# Side-chain swaps in a nanobody against a PLAT domain-containing protein

The target is a PLAT domain-containing protein from Cytophagales.

Target sequence: MTKILLTKLQCIVNDEIDEDEVFLKYKGEKIWPDSGLYRGIDTSETFDVNVTIENESPEEPMVVELWDFDFLSANDFLGTFTMKIGSDTEGSFSTSMALKEEGSTASYILYWEIL

Starting nanobody: QVQLVESGGGLVQAGGSLRLSCAASGRTSSIIAMGWYRQAPGKQRELVAAITSDGNTKYGDFVKGRFTISRGNAKNTVYLQMNSLSVEDTAVYYCAAKAFPGGWNRNSLGDEEIYWGQGTQVTVSS

A model of the two together, with the target as the first chain:
């Protein structure tokens, strides 16, 4: 049983002219934000996440997805954060988003800690 | 399996007001947002207003504070109060709803469904 704390989400460059309306998923379920459907985030903003996720095996990477909420059309998948713990038992880390498609300009960093 | 029924459209003089209503029925527990688009002949459909299940709203730029979207007590009905109407507001107004039939937390772009009403004509005369 491996546990990590997702601490912060940072937007380096968002994908739109306006704010992105974002939410996070883990294993097919929305995990953040817990209040509301999404969080509006703009370039250079950082928001607290403070969500614990867990995995049954330390050899399996933990994959978190970032999604863009749209009010009346399909939500857009933006990219993934892949966290692999290996032999570490403690520490604080950051993971850059891998994009769904090449050519997207969105850039996000997810910060996390081993519990 | 969500059905949307609009009402409240019609003919109104410029400067006047109308209130549109949209009632949802069927499997409404999966709806996470409702709202209105409009389309005038020869023009692209454009967002008028939307409201999420947790109360966030969004308006098209052309609204400029003249319209207000709200949700009824039962949360299956949305209203569009349209004030200070002008001839440029003449269009068919469509209610829309965004739903996740398998639940909001389901993974996949293909799982959300967008439902549309049949539309209601709003005509603003000068």
């Amino acid at each position: 049983m491996t546990k990590i704390l997702l601490t912060k989400l940072q937007c380096i460059v968002n994908d739109e002219i306006d704010e992105d309306e974002v939410f996070l998923k883990y294993k097919g379920e929305k995990i953040w934000p817990d209040s509301g459907l999404y969080r509006g985030i703009d370039t250079s903003e950082t928001f607290d996440v403070n969500v614990t996720i867990e995995n049954e095996s330390p050899e399996e990477p933990m994959v978190v997805e970032l999604w863009d909420f749209d009010f009346l059309s399909a939500n857009d998948f933006l990219g993934t954060f892949t966290m692999k713990i290996g032999s570490d038992t403690e520490g604080s880390f950051s993971t850059s988003m891998a994009l769904k498609e090449e050519g997207s300009t969105a850039s996000y960093i997810l910060y996390w800690e081993i519990l | 399996q969500v059905q949307l029924v609009e009402s409240g459209g019609g003919l109104v003089q410029a400067g006047g007001s109308l209130r549109l209503s949209c009632a949802a029925s069927g499997r409404t527990s999966s709806i996470i947002a409702m709202g209105w688009y409009r389309q005038a002949p020869g023009k692209q459909r454009e967002l008028v207003a939307a409201i999420t299940s947790d109360g966030n709203t969004k308006y098209g730029d052309f609204v400029k504070g003249r319209f207000t979207i709200s949700r009824g007590n039962a949360k299956n009905t949305v209203y569009l109060q349209m004030n200070s109407l002008s001839v440029e507001d003449t269009a068919v107004y469509y209610c829309a709803a965004k739903a996740f039939p398998g639940g909001w937390n389901r993974n996949s772009l293909g799982d959300e469904e967008i439902y549309w009403g049949q539309g209601t004509q709003v005509t603003v005369s000068s």

Every structure and every effect on binding described here comes from computation, not from an experiment.

## Step 1: Asparagine 107 to aspartate

Binder Asn107 (numbered sequentially along the chain) lies in the CDR3 loop and grazes the target's Lys25 and Gly28. What does a negative charge do here?

Result: Predicted binding hardly changes, and the starting design remains the baseline. The aspartate sits near the target's Glu29, a like charge that offers it no attraction.

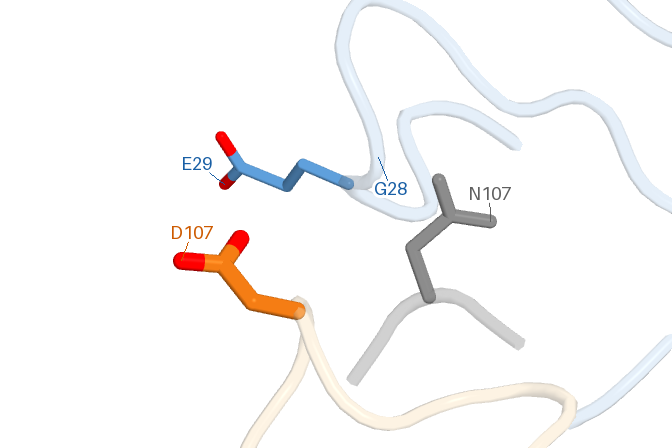
Asparagine 107 to aspartate near target Gly28 and Glu29, with the old side chain gray, the new one orange and the target's residues blue. In every panel, a dashed line is a polar contact in that particular model; the text counts only contacts that most of the models share.

## Step 2: Asparagine 105 to tyrosine

In CDR3, Asn105 brushes the target's Gly28, Glu29 and Lys30. Does an aromatic ring make a difference?

Result: The complex is predicted to be about as stable as before, so the swap is dropped. The tyrosine rests against target Lys30, a contact that apparently adds little.

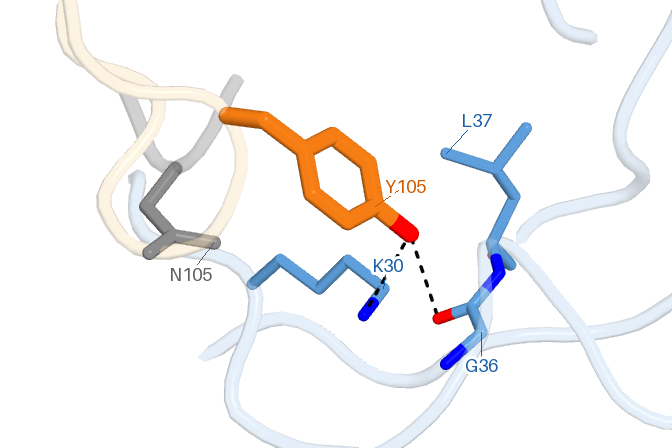
Asparagine 105 to tyrosine, with target Lys30, Gly36 and Leu37.

## Step 3: Isoleucine 32 to arginine, asparagine 56 to glutamine, lysine 98 to glutamate

Ile32 in CDR1 touches target Phe69, and Asn56 in CDR2 touches target Phe71. Lys98 in CDR3 lies against the target's Leu72 and Ser73 and hydrogen-bonds to its Asn75 and the backbone of Asp70 and Ser73. What happens when all three change?

Result: The swaps are predicted to impair binding severely and are discarded. No reliable pose emerges. Reversing the charge of a well-connected lysine or placing a charge against a phenylalanine could each be costly, but their effects cannot be separated.

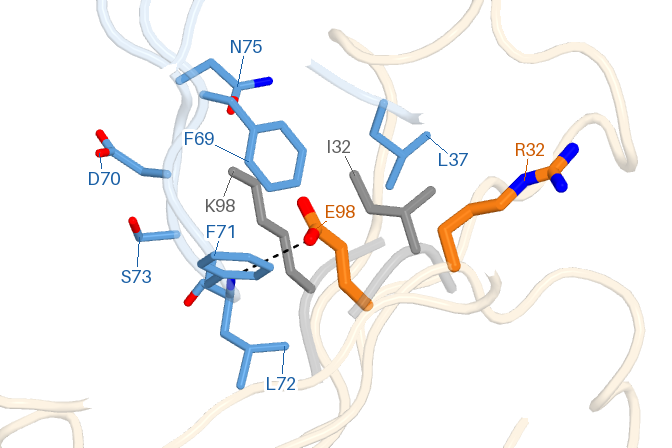
Lysine 98 to glutamate and isoleucine 32 to arginine, with target Leu37, Phe69 through Ser73, and Asn75.

## Step 4: Arginine 106 to glutamate

Arg106 in CDR3 makes only glancing contact with target Gly28. How does reversing its charge play out?

Result: This swap is predicted to improve binding and enters the baseline. Glu106 forms a salt bridge with target Lys30 and leans on target Leu37, so an acid probably suits this lysine's surroundings better than a base.

The pose also shifts, which may contribute. Binder Tyr37 gains a hydrogen bond to the backbone of target Leu72, while binder Asn107 and Leu109 reach target Glu29 and Phe23, respectively. In exchange, binder Thr52 leaves target Leu37 and Phe69, and binder Trp104 leaves Lys30.

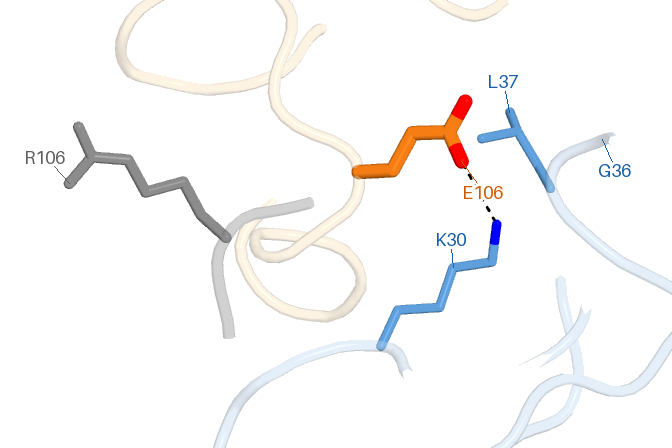
Arginine 106 to glutamate, with target Lys30, Gly36 and Leu37.

## Step 5: Asparagine 107 to glutamine

Binder Asn107 now rests against target Glu29. What comes of lengthening the amide side chain by one carbon?

Result: Binding is predicted to stay level, and asparagine remains. Gln107 makes a backbone-to-backbone hydrogen bond with target Lys30, while binder Ala96 loses touch with target Leu72. These small changes may offset each other.

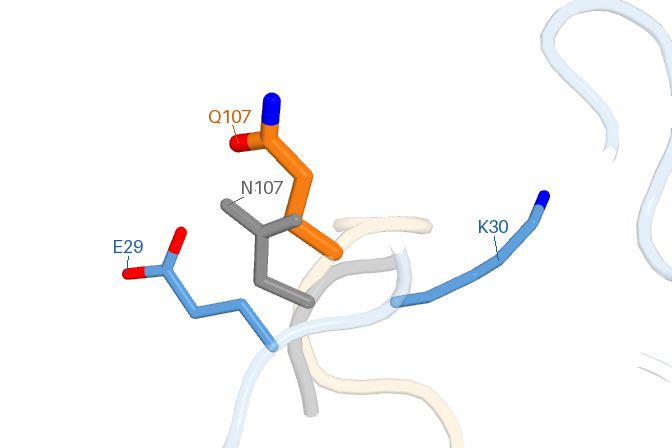
Asparagine 107 to glutamine, with target Glu29 and Lys30.

## Step 6: Lysine 58 to arginine

Lys58 in CDR2 lies along target Phe71. Does it matter which positive side chain sits here?

Result: No real change in stability is predicted, so lysine stays. Arginine keeps the Phe71 contact and adds a salt bridge with target Glu21. Surface charge pairs often repay little more than the cost of displacing water, which may apply here.

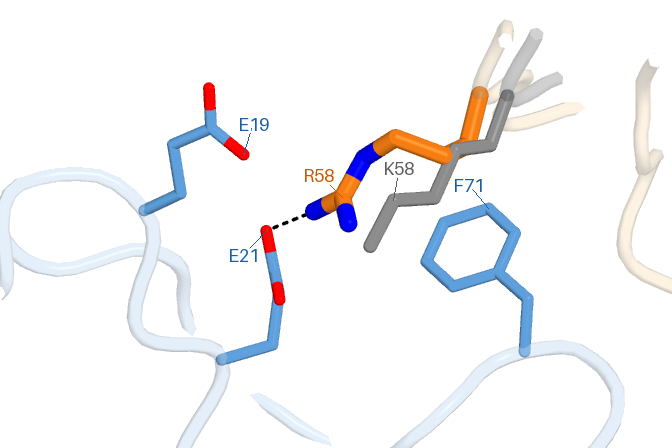
Lysine 58 to arginine, with target Glu19, Glu21 and Phe71.

## Step 7: Leucine 109 to tyrosine

Leu109 in CDR3 sits among the target's Phe23, Lys30 and Phe69, and its backbone hydrogen-bonds to target Lys25. How does a larger, aromatic residue fare?

Result: Tyrosine is predicted to destabilize the complex and is not kept. It retains Phe23 and Lys30 but loses Phe69 and the Lys25 bond. Although binder Asn56 gains contact with target Tyr38, binder Glu106 and Tyr37 lose the interactions gained in step 4. The ring probably fits poorly enough to disturb its surroundings.

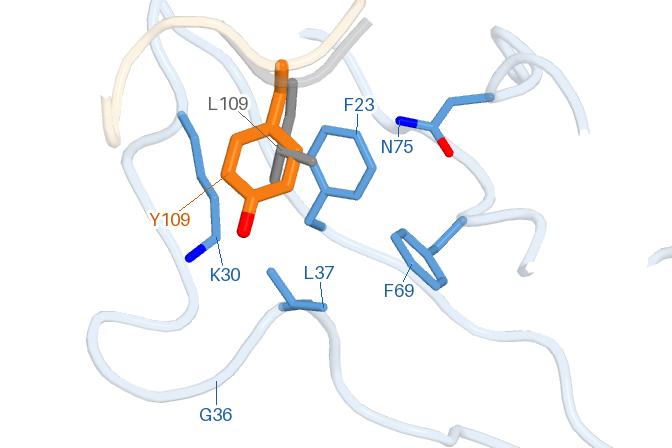
Leucine 109 to tyrosine, with target Phe23, Lys30, Leu37 and Phe69 among its neighbors.

## Step 8: Leucine 109 to isoleucine

The same binder leucine, against target Phe23, Lys30 and Phe69, now becomes its isomer. What follows when only the branching changes?

Result: The swap is predicted to impair binding, so leucine stays. Isoleucine keeps Phe23, Lys30 and the bond to target Lys25 but misses Phe69, and binder Trp104 loses target Leu37. Both replacements give up Phe69, suggesting that leucine's shape is what reaches this ring.

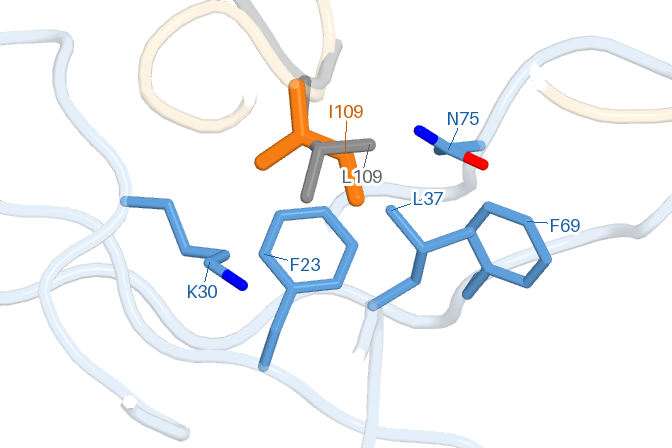
Leucine 109 to isoleucine, with target Phe23, Lys30, Leu37, Phe69 and Asn75.

## Step 9: Alanine 97 to leucine

Ala97, at the base of CDR3, only skims target Leu72. What does more hydrophobic bulk do?

Result: Predicted binding is much the same, and the baseline stands. Leucine also just skims Leu72, perhaps because this side chain points away from it. Binder Tyr37 loses its hydrogen bond to that residue's backbone at no evident cost.

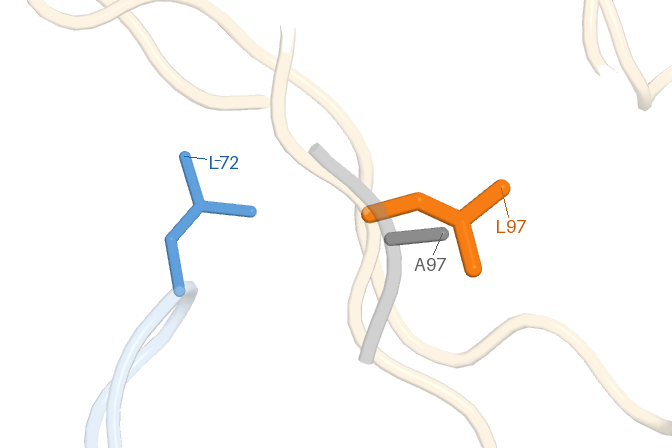
Alanine 97 to leucine, with target Leu72.

## Step 10: Threonine 52 to isoleucine, proline 101 to arginine, tryptophan 104 to tyrosine

Thr52 in CDR2 touches target Phe71. In CDR3, Pro101 has no lasting target contact, and Trp104 rests on target Leu37. How does the combination fare?

Result: Together the swaps are predicted to stabilize the complex, and all three join the baseline. Ile52 nestles among the target's Tyr38, Phe69 and Phe71, whereas Arg101 finds no regular partner and Tyr104 only grazes Leu37. Binder Leu47 reaches target Leu72, binder Asn107 trades its contact with target Glu29 for a backbone bond to target Lys30, and binder Glu106 loses its salt bridge.

A hydrophobic isoleucine among aromatic rings is a plausible source of the gain, but none of these swaps is tested alone.

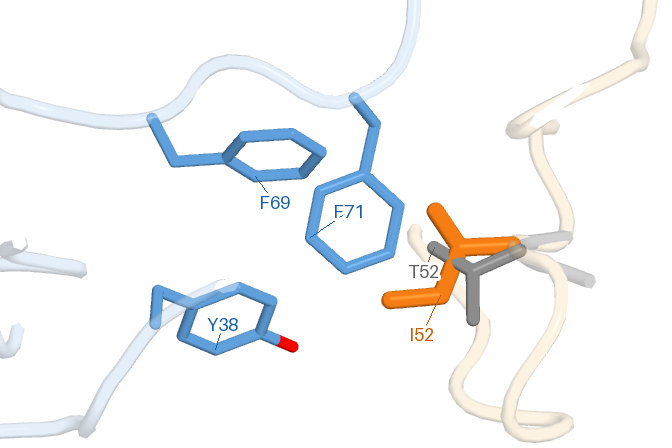
Threonine 52 to isoleucine, with target Tyr38, Phe69 and Phe71.

## Step 11: Alanine 96 to tryptophan

The small Ala96 in CDR3 sits against target Leu72. What happens with the largest side chain in its place?

Result: Tryptophan is predicted to destabilize the complex greatly and is rejected. The binder cannot be placed with confidence, so its new contacts are unknown. The ring most likely takes up space that Leu72 needs.

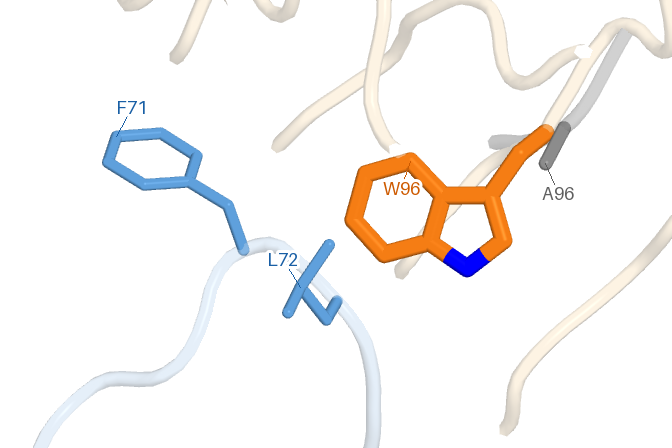
Alanine 96 to tryptophan, with target Phe71 and Leu72.

## Step 12: Asparagine 107 to arginine

Binder Asn107 now shares a backbone-to-backbone hydrogen bond with target Lys30. After aspartate and glutamine, what does a positive residue do?

Result: Arginine is predicted to improve binding and is carried forward. It keeps the backbone bond and adds a salt bridge with target Glu29. Neither earlier replacement could supply an opposite charge, which may explain the difference, though both were tried on other baselines.

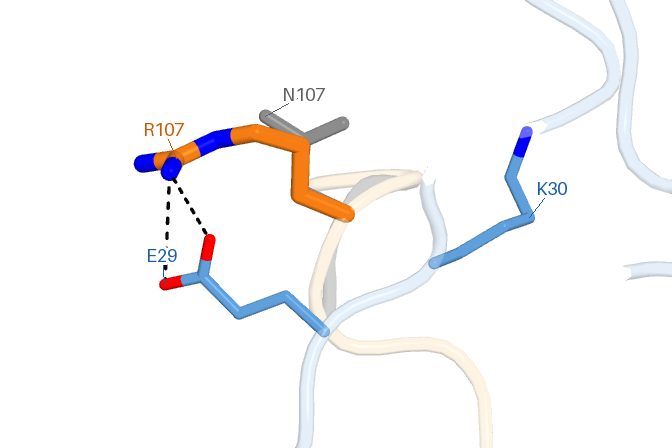
Asparagine 107 to arginine, with target Glu29 and Lys30.

## Step 13: Glycine 110 to valine

The backbone of Gly110 in CDR3 hydrogen-bonds to target Asn75. How does the loop respond to a branched side chain?

Result: Valine is predicted to impair binding sharply, so glycine stays. The Asn75 bond disappears, and valine merely brushes target Gly28. Binder Leu109 loses target Lys25 and Phe69, while binder Arg107 switches from target Glu29 to Asp34. New contacts by binder Ala96 and Glu112 do not compensate. The loop may need glycine's small size or backbone freedom.

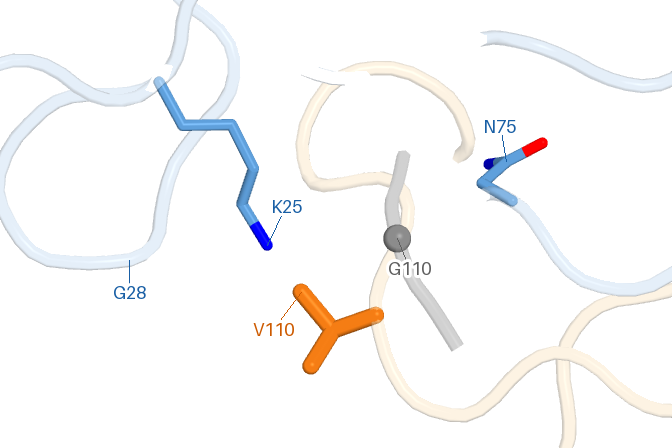
Glycine 110 to valine, with target Lys25, Gly28 and Asn75.

## Step 14: Glycine 110 to threonine

Threonine resembles valine in shape but carries a hydroxyl. What happens when it replaces binder Gly110, the partner of target Asn75?

Result: This swap is predicted to destabilize the complex strongly and is also dropped. Threonine lies against target Lys25, but the backbone bonds from position 110 to Asn75 and from binder Leu109 to Lys25 both vanish. Binder Ile32 loses target Leu37 and binder Glu106 loses contact with target Gly36, while binder Ala96 and Glu112 again gain contacts. The shared outcome points to shape more than polarity.

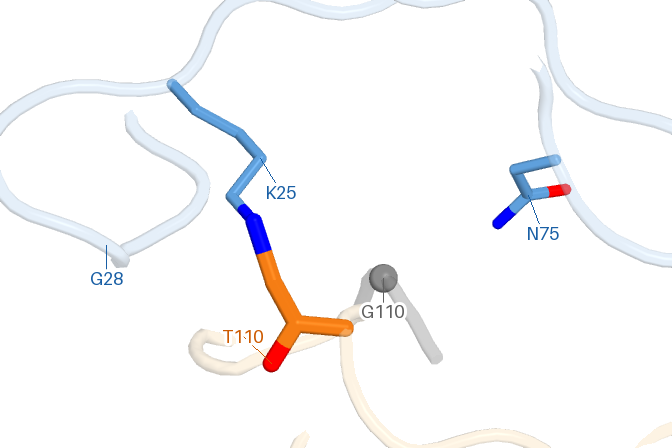
Glycine 110 to threonine, with target Lys25, Gly28 and Asn75.

## Step 15: Asparagine 105 to aspartate

In this baseline, binder Asn105 has no consistent partner on the target. Does its charge matter?

Result: Binding is predicted to be essentially unaffected, and asparagine is retained. Aspartate finds no partner either. The salt bridge from binder Arg107 to target Glu29 is lost without a clear penalty, a caution against crediting step 12 to that bridge alone.

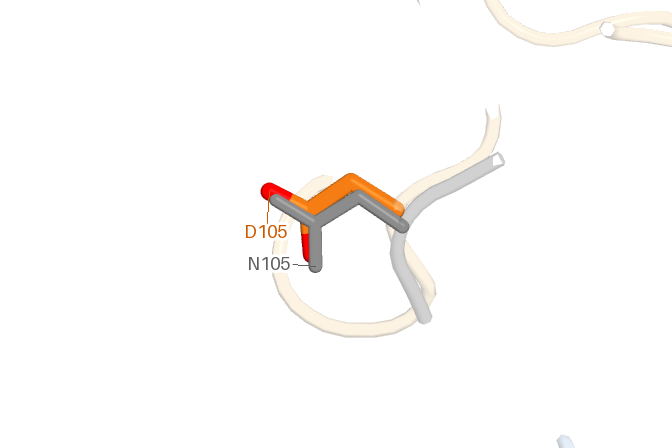
Asparagine 105 to aspartate, with no target residue near enough to draw.

## Step 16: Serine 108 to alanine

Ser108 in CDR3 makes no persistent contact with the target. What is the effect of removing its hydroxyl?

Result: Predicted stability holds steady, and the baseline is unchanged. Alanine likewise stays clear, suggesting that the hydroxyl matters little. Elsewhere, binder Ala96 gains contact with target Leu72 as binder Glu106 eases off target Gly36.

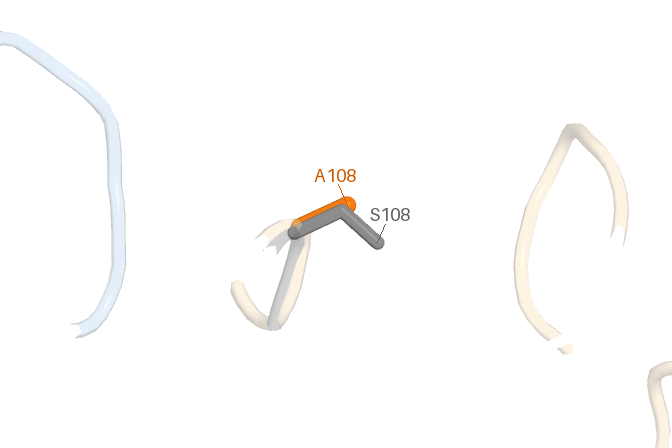
Serine 108 to alanine, with no target residue close enough to show.

## Step 17: Threonine 57 to isoleucine

Thr57 in CDR2 lightly touches target Phe71. What does a more hydrophobic residue do here?

Result: The swap is predicted to be neutral for binding and is set aside. Isoleucine still only grazes Phe71, and binder Ile52 loses target Tyr38. This position seems poorly placed to use the aromatic patch.

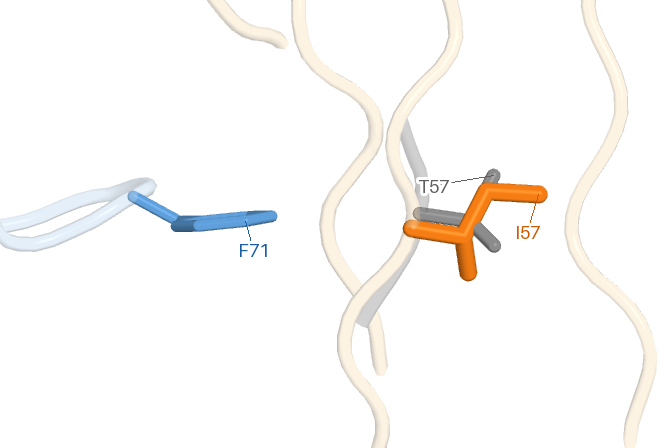
Threonine 57 to isoleucine, with target Phe71.

## Step 18: Alanine 50 to histidine

Ala50 in CDR2 meets both Phe71 and Leu72 of the target. How does a polar ring fare there?

Result: Histidine is predicted to impair binding heavily, and alanine stays. It touches Phe71 but not Leu72. Phe71 trades the binder's Ile52 and Lys58 for its Ala33, Tyr37 and Lys98, and the hydrogen bond from Tyr37 to Leu72 breaks. The added bulk probably pushes the target loop out of its seat.

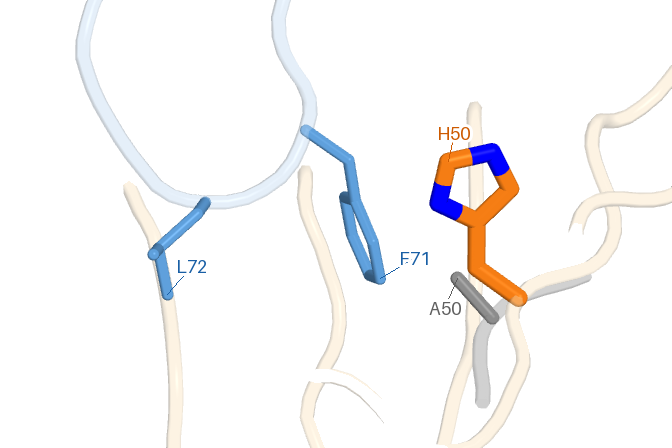
Alanine 50 to histidine, with target Phe71 and Leu72.

## The design with Ile52, Arg101, Tyr104, Glu106 and Arg107

The best design is the baseline reached in step 12, combining the swaps of steps 4, 10 and 12. It is predicted to bind far better than the start, with moderate confidence in the modelled interface.

Final nanobody: QVQLVESGGGLVQAGGSLRLSCAASGRTSSIIAMGWYRQAPGKQRELVAAIISDGNTKYGDFVKGRFTISRGNAKNTVYLQMNSLSVEDTAVYYCAAKAFRGGYNERSLGDEEIYWGQGTQVTVSS

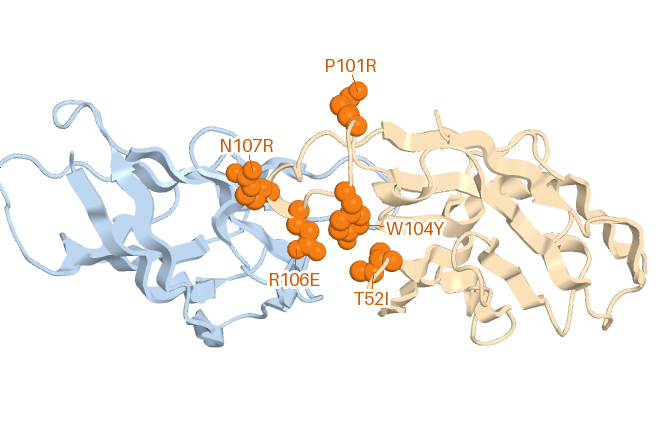
The whole final complex, with the target pale blue, the binder pale orange and the side chains that differ from the start as orange spheres.

## What this target wants from a binder

The predictions favor a close-fitting, largely hydrophobic seat for the target's Phe69, Phe71 and Leu72. Binder Ile32, Tyr37, Leu47, Ala50 and Ile52 provide it, with Asn56 and Lys58 also meeting Phe71. Binder Lys98 donates hydrogen bonds to the same target loop, although its contribution, like that of Ile52, is never isolated.

In the binder's CDR3, they favor leucine at 109, spanning target Phe23 and Phe69, and glycine at 110, with both backbones hydrogen-bonded to the target. They also prefer glutamate at 106, beside target Gly36 and Leu37, and arginine at 107, facing target Glu29. Individual salt bridges come and go, making them an uncertain guide.

The predictions argue against bulky rings at binder positions 50 and 96, tyrosine or isoleucine at 109, and branched residues at 110. The swaps tried at the peripheral positions 57, 97, 105 and 108 offer little either way.